# Side-chain swaps in a minibinder for holo-[acyl-carrier-protein] synthase

The target is bacterial holo-[acyl-carrier-protein] synthase.

Target sequence: MICGVGIDLVDVERMERLLERWGERAVARLFTPSEIRHCRGKVNRAECFAARFAAKEALAKALGHGWCEHFRWLDVEVVTDRAGKPSFVISGITRELVLQKRVFLSMTHIKSHSAAIVVTEEC

Starting minibinder: SDKLKKFRDEVEFEATLFRELGIPPSPSFKSELNYKLKQYENDPDYEKMKKIVEKIFERFAKESSQ

Folding the sequences together gives this model.
């Protein structure tokens, strides 16, 4: 049974300006080392980072109002398989929020925005 | 003190990141700040740190009510 849905949009130009202004400090606070390596290999780095920010926010929204102090941004990692299909690897204390759930992720982007939707199943 | 100033600077930086990218205010940001605050629950400056976090949440709540 579906128990949560979250969606998020991130302005790519805003992400680009934020990364230029804050550089490594922003990147290290928001993204795992694996995500950083992946996005730095992309032609449009800002789109890649914006999609992953959107994915993490969408996950937080899908988990709803009860998650309080147990959602850590760096516990959540977006990975992609060879076909480009995205999914989450969730570790640390944040894993407790999803132990009894299936979590589904989709991401897309246009030039101006990256978007992500998260669906959770089995409460 | 230096510890309180460092705490304020760090939480304001995080507030800036999440606000710039997550409009309306991000639920995950609240989780991050509450977790960080909990690490200091036995610190003599805890009540001052708590007030700093509460002001940030009030600012976010006010902005999201438009």
């Amino acid at each position: 049974m579906i128990c949560g849905v979250g969606i998020d949009l991130v302005d790519v130009e805003r992400m680009e300006r934020l990364l230029e202004r804050w550089g490594e400090r922003a990147v290290a606070r928001l993204f795992t080392p694996s995500e950083i390596r992946h996005c730095r290999g992309k032609v449009n780095r800002a789109e890649c980072f914006a999609a992953r920010f959107a994915a993490k926010e969408a996950l937080a929204k899908a988990l709803g109002h009860g998650w309080c102090e147990h959602f850590r941004w760096l516990d959540v990692e977006v990975v992609t398989d060879r076909a480009g299909k995205p999914s989450f690897v969730i570790s640390g204390i944040t894993r407790e929020l999803v132990l009894q759930k299936r979590v589904f992720l989709s991401m897309t982007h246009i030039k101006s925005h990256s978007a992500a939707i998260v669906v959770t199943e089995e409460c | 003190s230096d510890k309180l100033k460092k705490f304020r600077d760090e939480v304001e930086f995080e507030a800036t990141l999440f606000r710039e990218l997550g409009i309306p205010p991000s639920p995950s940001f609240k989780s991050e700040l509450n977790y960080k605050l909990k690490q200091y629950e036995n610190d003599p400056d805890y009540e001052k740190m708590k007030k700093i976090v509460e002001k940030i949440f009030e600012r976010f709540a006010k902005e999201s009510s438009q």

Nothing here is measured in a laboratory: all structures and effects on binding are model predictions.

## S28G

What happens when binder S28, in helix 2, loses its side chain?

Result: The swap is predicted to be neutral and is not kept. Serine hydrogen-bonds to target E57 and W73 and rests against F71 and W73, whereas glycine makes no lasting contact. The serine's hydrogen bonds therefore seem dispensable.

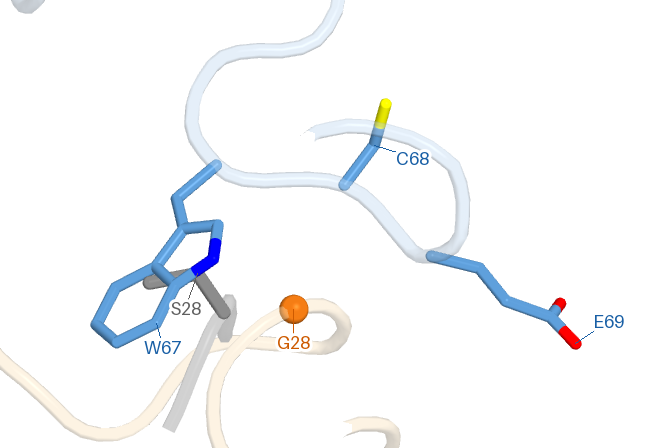
S28G near target W67, C68 and E69, with the old binder overlaid on the new pose, the old side chain gray, the new residue orange and target residues blue. Only one of the repeated predictions is pictured each time, with dashes for its possible hydrogen bonds; only those that persist from model to model count as bonds in the text.

## Y35W

How does a larger ring fare at binder position 35, further along helix 2?

Result: Predicted affinity is essentially unchanged, so tyrosine stays. Tryptophan keeps the contact with target R72 and also reaches E69. Either flat ring can lie against an arginine, and the extra surface brings no evident benefit.

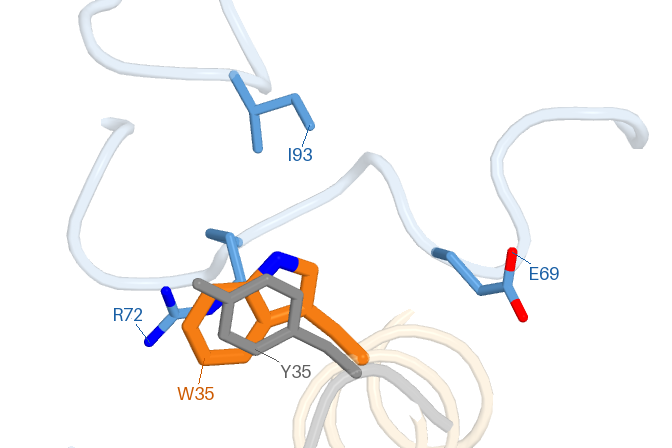
Y35W with target E69, R72 and I93.

## E14K and L21V

What follows from reversing the charge at binder position 14 and shortening L21, both in helix 1?

Result: Together the swaps are predicted to be neutral, and neither is kept. Lysine loses the glutamate's salt bridge to target R29 and only grazes that residue, but binder E10 picks up a bridge to R29, which may compensate. Valine meets the same nonpolar target residues as leucine: M15, L18 and F53.

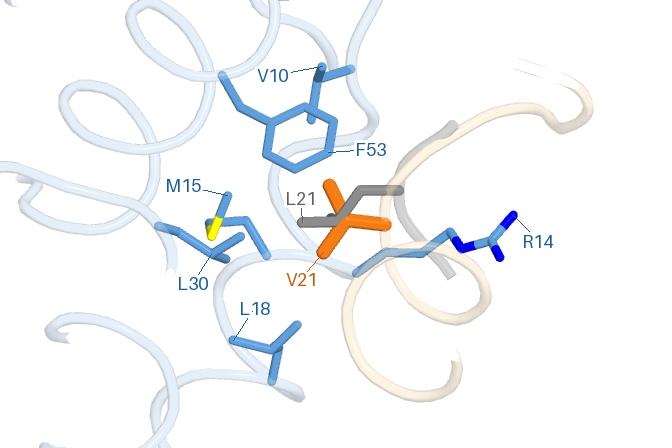
L21V with target V10, R14, M15, L18, L30 and F53.

## S28V

What does a branched, nonpolar side chain do in place of binder S28?

Result: Computed binding holds about level, and the starting design remains the best design so far. Valine gives up the hydrogen bonds to target E57 and W73 while still touching the rings of F71 and W73. The site evidently tolerates a side chain with no hydroxyl.

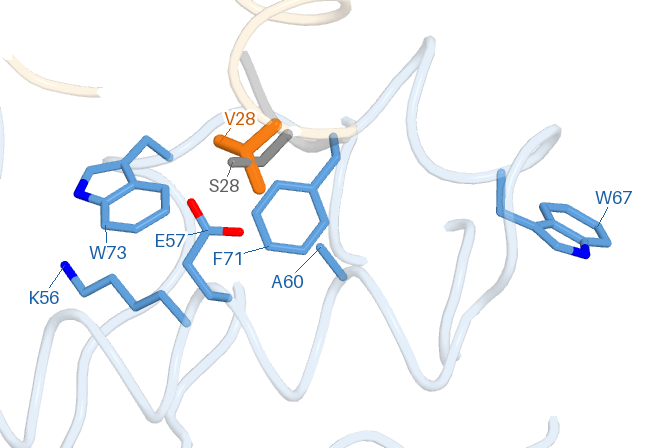
S28V with target K56, E57, A60, W67, F71 and W73.

## F13A and E20R

How does helix 1 respond when binder F13 shrinks to alanine and E20 becomes arginine?

Result: Predicted binding is much weaker, and both swaps are dropped. Beforehand, F13 lies against target W22 and R25, and E20 makes a backbone hydrogen bond with target R14. The variant cannot be placed reliably, so its contacts are unknown. Losing the ring or adding positive charge near target arginines could each be costly, but the pair cannot be separated.

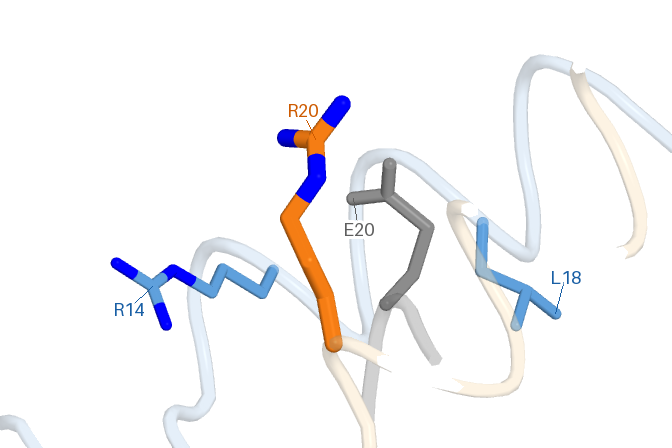
E20R with target R14 and L18.

## L17H

What is the effect of histidine at binder position 17, in helix 1?

Result: The swap is predicted to be deleterious and is discarded. Leucine nestles among target L18, W22, A26, R29 and L30; with histidine, the binder's position becomes uncertain. A polar ring probably suits this largely nonpolar pocket poorly.

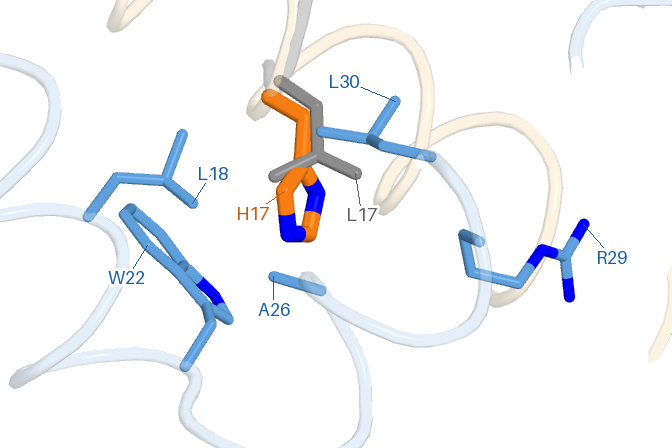
L17H with target L18, W22, A26, R29 and L30.

## S28A

How does alanine compare with serine at binder position 28?

Result: Predicted affinity is higher, and this variant becomes the best design so far. Alanine touches target F71 and W73 without the serine's hydrogen bonds, and binder L21 gains contact with target R14. A methyl group may offer packing that glycine lacks while favoring a helix more than serine or valine does.

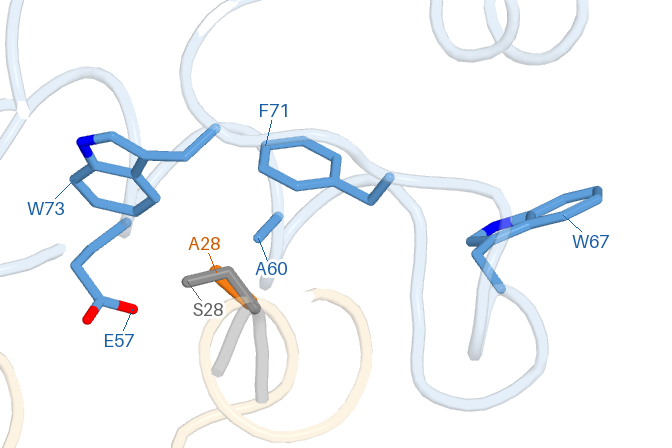
S28A with target E57, A60, W67, F71 and W73.

## F13Y

What comes of adding a hydroxyl to binder F13?

Result: Computed binding goes down, so phenylalanine stays. Tyrosine retains target W22 and R25, reaches R29 and hydrogen-bonds to the backbone of A26. Elsewhere, binder I23 and Y35 gain contacts while L21 loses target R14. These changes do not readily explain the decline, though burying a hydroxyl may cost more than its hydrogen bond repays.

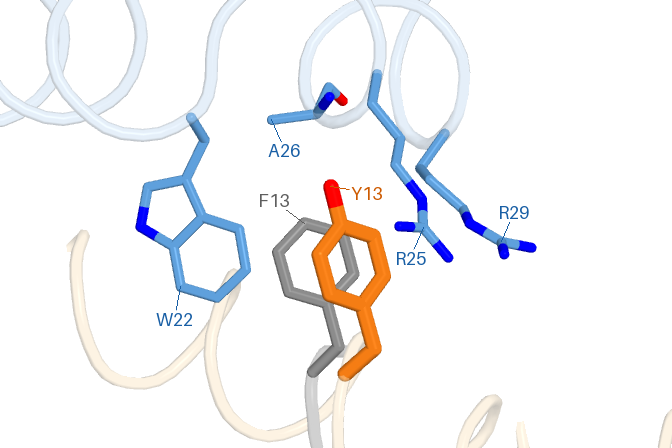
F13Y with target W22, R25, A26 and R29.

## S26E

How does glutamate behave at binder position 26, in the loop before helix 2?

Result: The predicted effect is negative, and the swap is set aside. Serine hydrogen-bonds to target E57, whereas glutamate finds no stable partner. It cannot donate that bond, and its charge would be expected to repel E57.

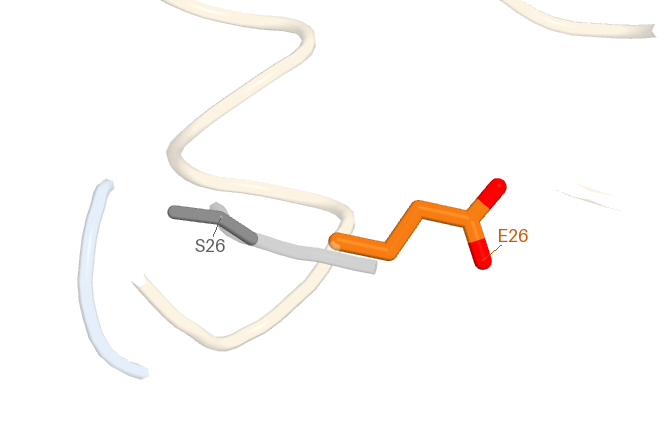
S26E, with the old binder overlaid on the new pose and no target residue near enough to show.

## Y35K

What happens when lysine replaces the ring of binder Y35?

Result: Predicted affinity is far lower, so the swap is not kept. Tyrosine lies against target E69 and R72, while lysine puts a positive charge close to R72. Binder S31 also loses its hold on target F71. Since tryptophan is tolerated here, the likely causes are repulsion and the missing ring.

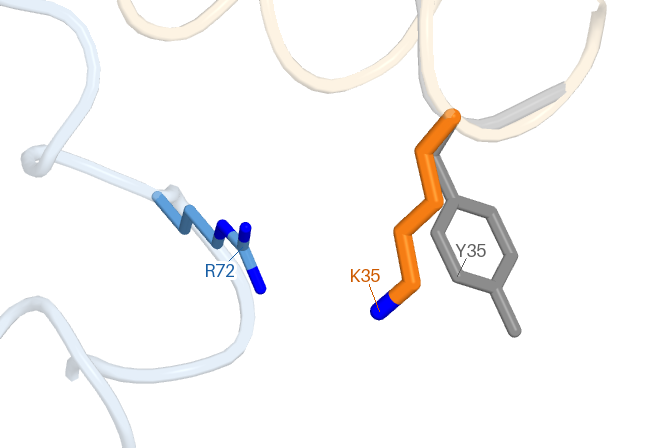
Y35K with target R72.

## L17I and F18M

What do isoleucine and methionine do at neighboring binder positions 17 and 18?

Result: Predicted binding is stronger, and both swaps join S28A in the best design so far. Isoleucine keeps target L18, A26, R29 and L30 but leaves W22. Methionine keeps target F53 and W73 but leaves L30. Meanwhile binder E14 gains a hydrogen bond to target W73, I23 meets F53, and Y35 meets I93. Reshaping these nonpolar side chains may let the surrounding surfaces settle together, though neither swap can be credited alone.

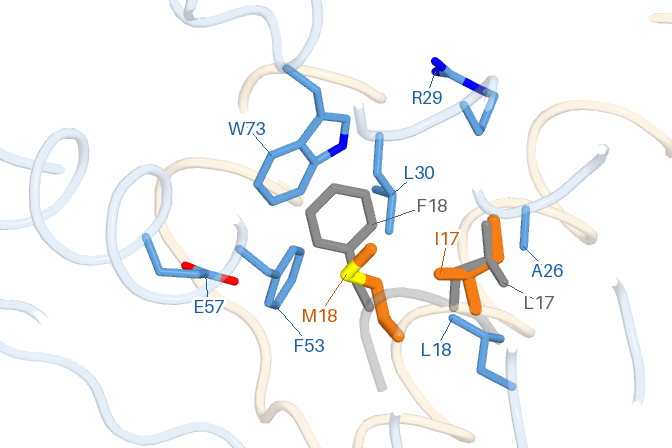
L17I and F18M with target L18, A26, R29, L30, F53, E57 and W73.

## R59E

What does a charge reversal do at binder position 59, in helix 3?

Result: Computed binding hardly moves, and arginine stays. Neither side chain has a persistent contact with the target, which probably explains the indifference.

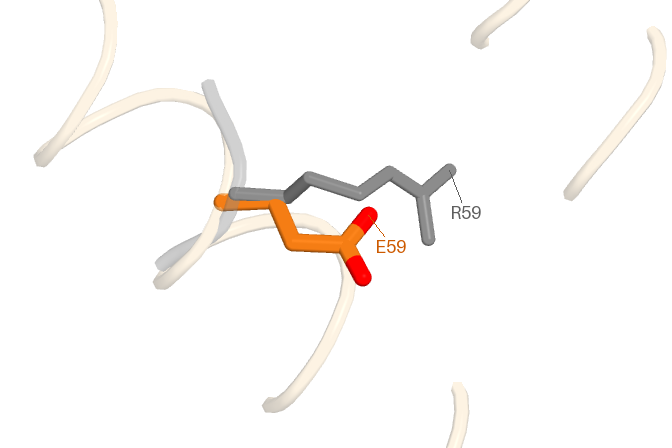
R59E, with no target residue near enough to show.

## E32K

And what does a charge reversal do at binder position 32, in helix 2?

Result: The swap is predicted to be strongly deleterious and is dropped. Glutamate forms salt bridges with target R29 and R72 and hydrogen-bonds to the backbone of W73. Lysine loses these, although it still touches W73 and bonds to the backbone of R29. Binder I17 and M18 also shed contacts. A positive charge between arginines is the likely problem.

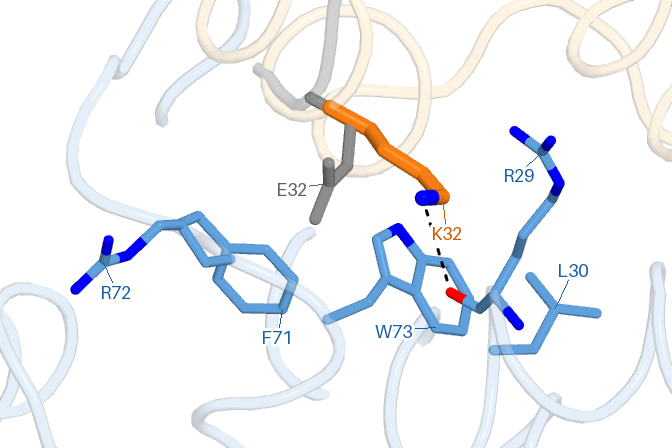
E32K with target R29, L30, F71, R72 and W73.

## E14D

What changes when the acid at binder position 14 is one carbon shorter?

Result: Computed binding goes up, and E14D is carried into the best design so far. Aspartate keeps the salt bridge to target R29 but loses the hydrogen bond to W73. Binder L21, F29 and N34 gain contacts with target R14, W73 and E69, respectively, while I17, M18 and Y35 lose some. The shorter acid may allow a better overall fit, but this mixed exchange offers no clear explanation.

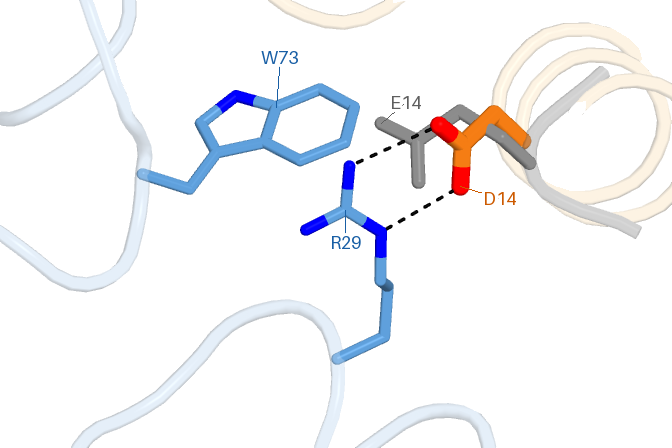
E14D with target R29 and W73.

## M18A and E32Q

How does the binder fare with M18 trimmed to alanine and E32 made uncharged?

Result: The predicted effect is large and negative, so neither swap is kept. Alanine loses the methionine's contact with target W73. Glutamine still touches W73 and bonds to its backbone, but forfeits the salt bridges to target R29 and R72. The E32K outcome suggests that the lost charge matters, though M18A may share the blame.

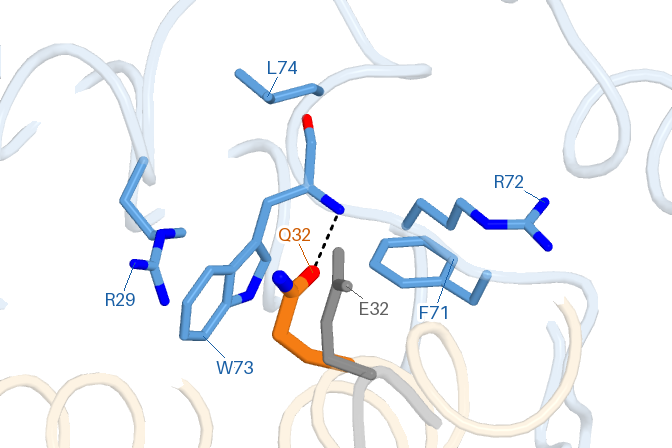
E32Q with target R29, F71, R72, W73 and L74.

## K36M

What does methionine do in place of binder K36, in helix 2?

Result: Predicted affinity stays about the same, and lysine is retained. Lysine has no consistent target contact, and methionine merely brushes target R29, so this position appears peripheral.

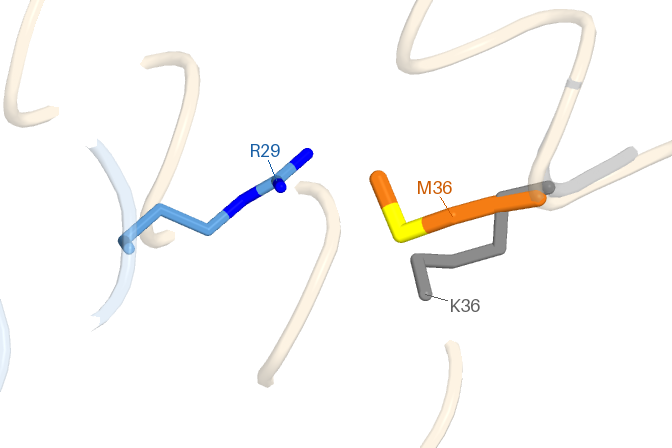
K36M with target R29.

## The final design

The best design overall carries E14D, L17I, F18M and S28A. Its predicted binding is far stronger than that of the starting design, and its interface is modelled with confidence.

Final sequence: SDKLKKFRDEVEFDATIMRELGIPPSPAFKSELNYKLKQYENDPDYEKMKKIVEKIFERFAKESSQ

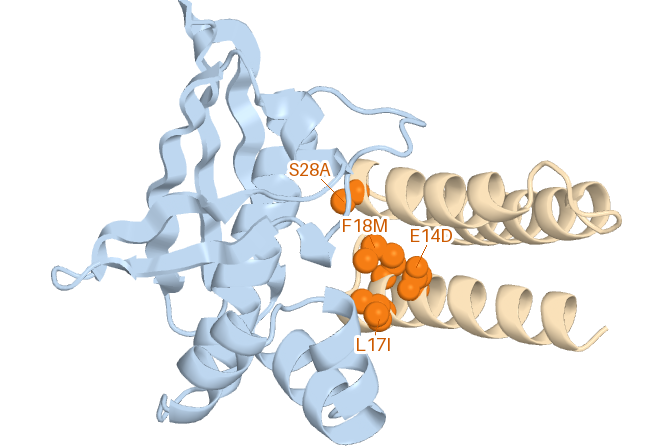
The final complex, with the target pale blue, the binder pale orange and the side chains that differ from the start as orange spheres.

## What this target wants from a binder

The predictions favor nonpolar side chains along binder helix 1: phenylalanine at 13 against target W22 and R25, isoleucine at 17 among L18, R29 and L30, methionine at 18 against W73, and leucine at 21 beside M15, L18 and F53. Alanine is favored at binder position 28, against target F71 and W73.

They also favor acids facing the target's arginines, above all binder E32 between R29 and R72, supported by D14 at R29. Binder position 26 suits serine, which can donate a hydrogen bond to target E57, and position 35 suits an aromatic ring beside target E69 and R72. Binder positions 36 and 59 appear to matter little.

The predictions argue against lysine at binder positions 32 and 35, glutamate at 26, histidine at 17 and tyrosine at 13, and against the pairs F13A with E20R and M18A with E32Q. On this target, a matching charge and a well-fitting shape seem to count for more than an extra hydrogen bond.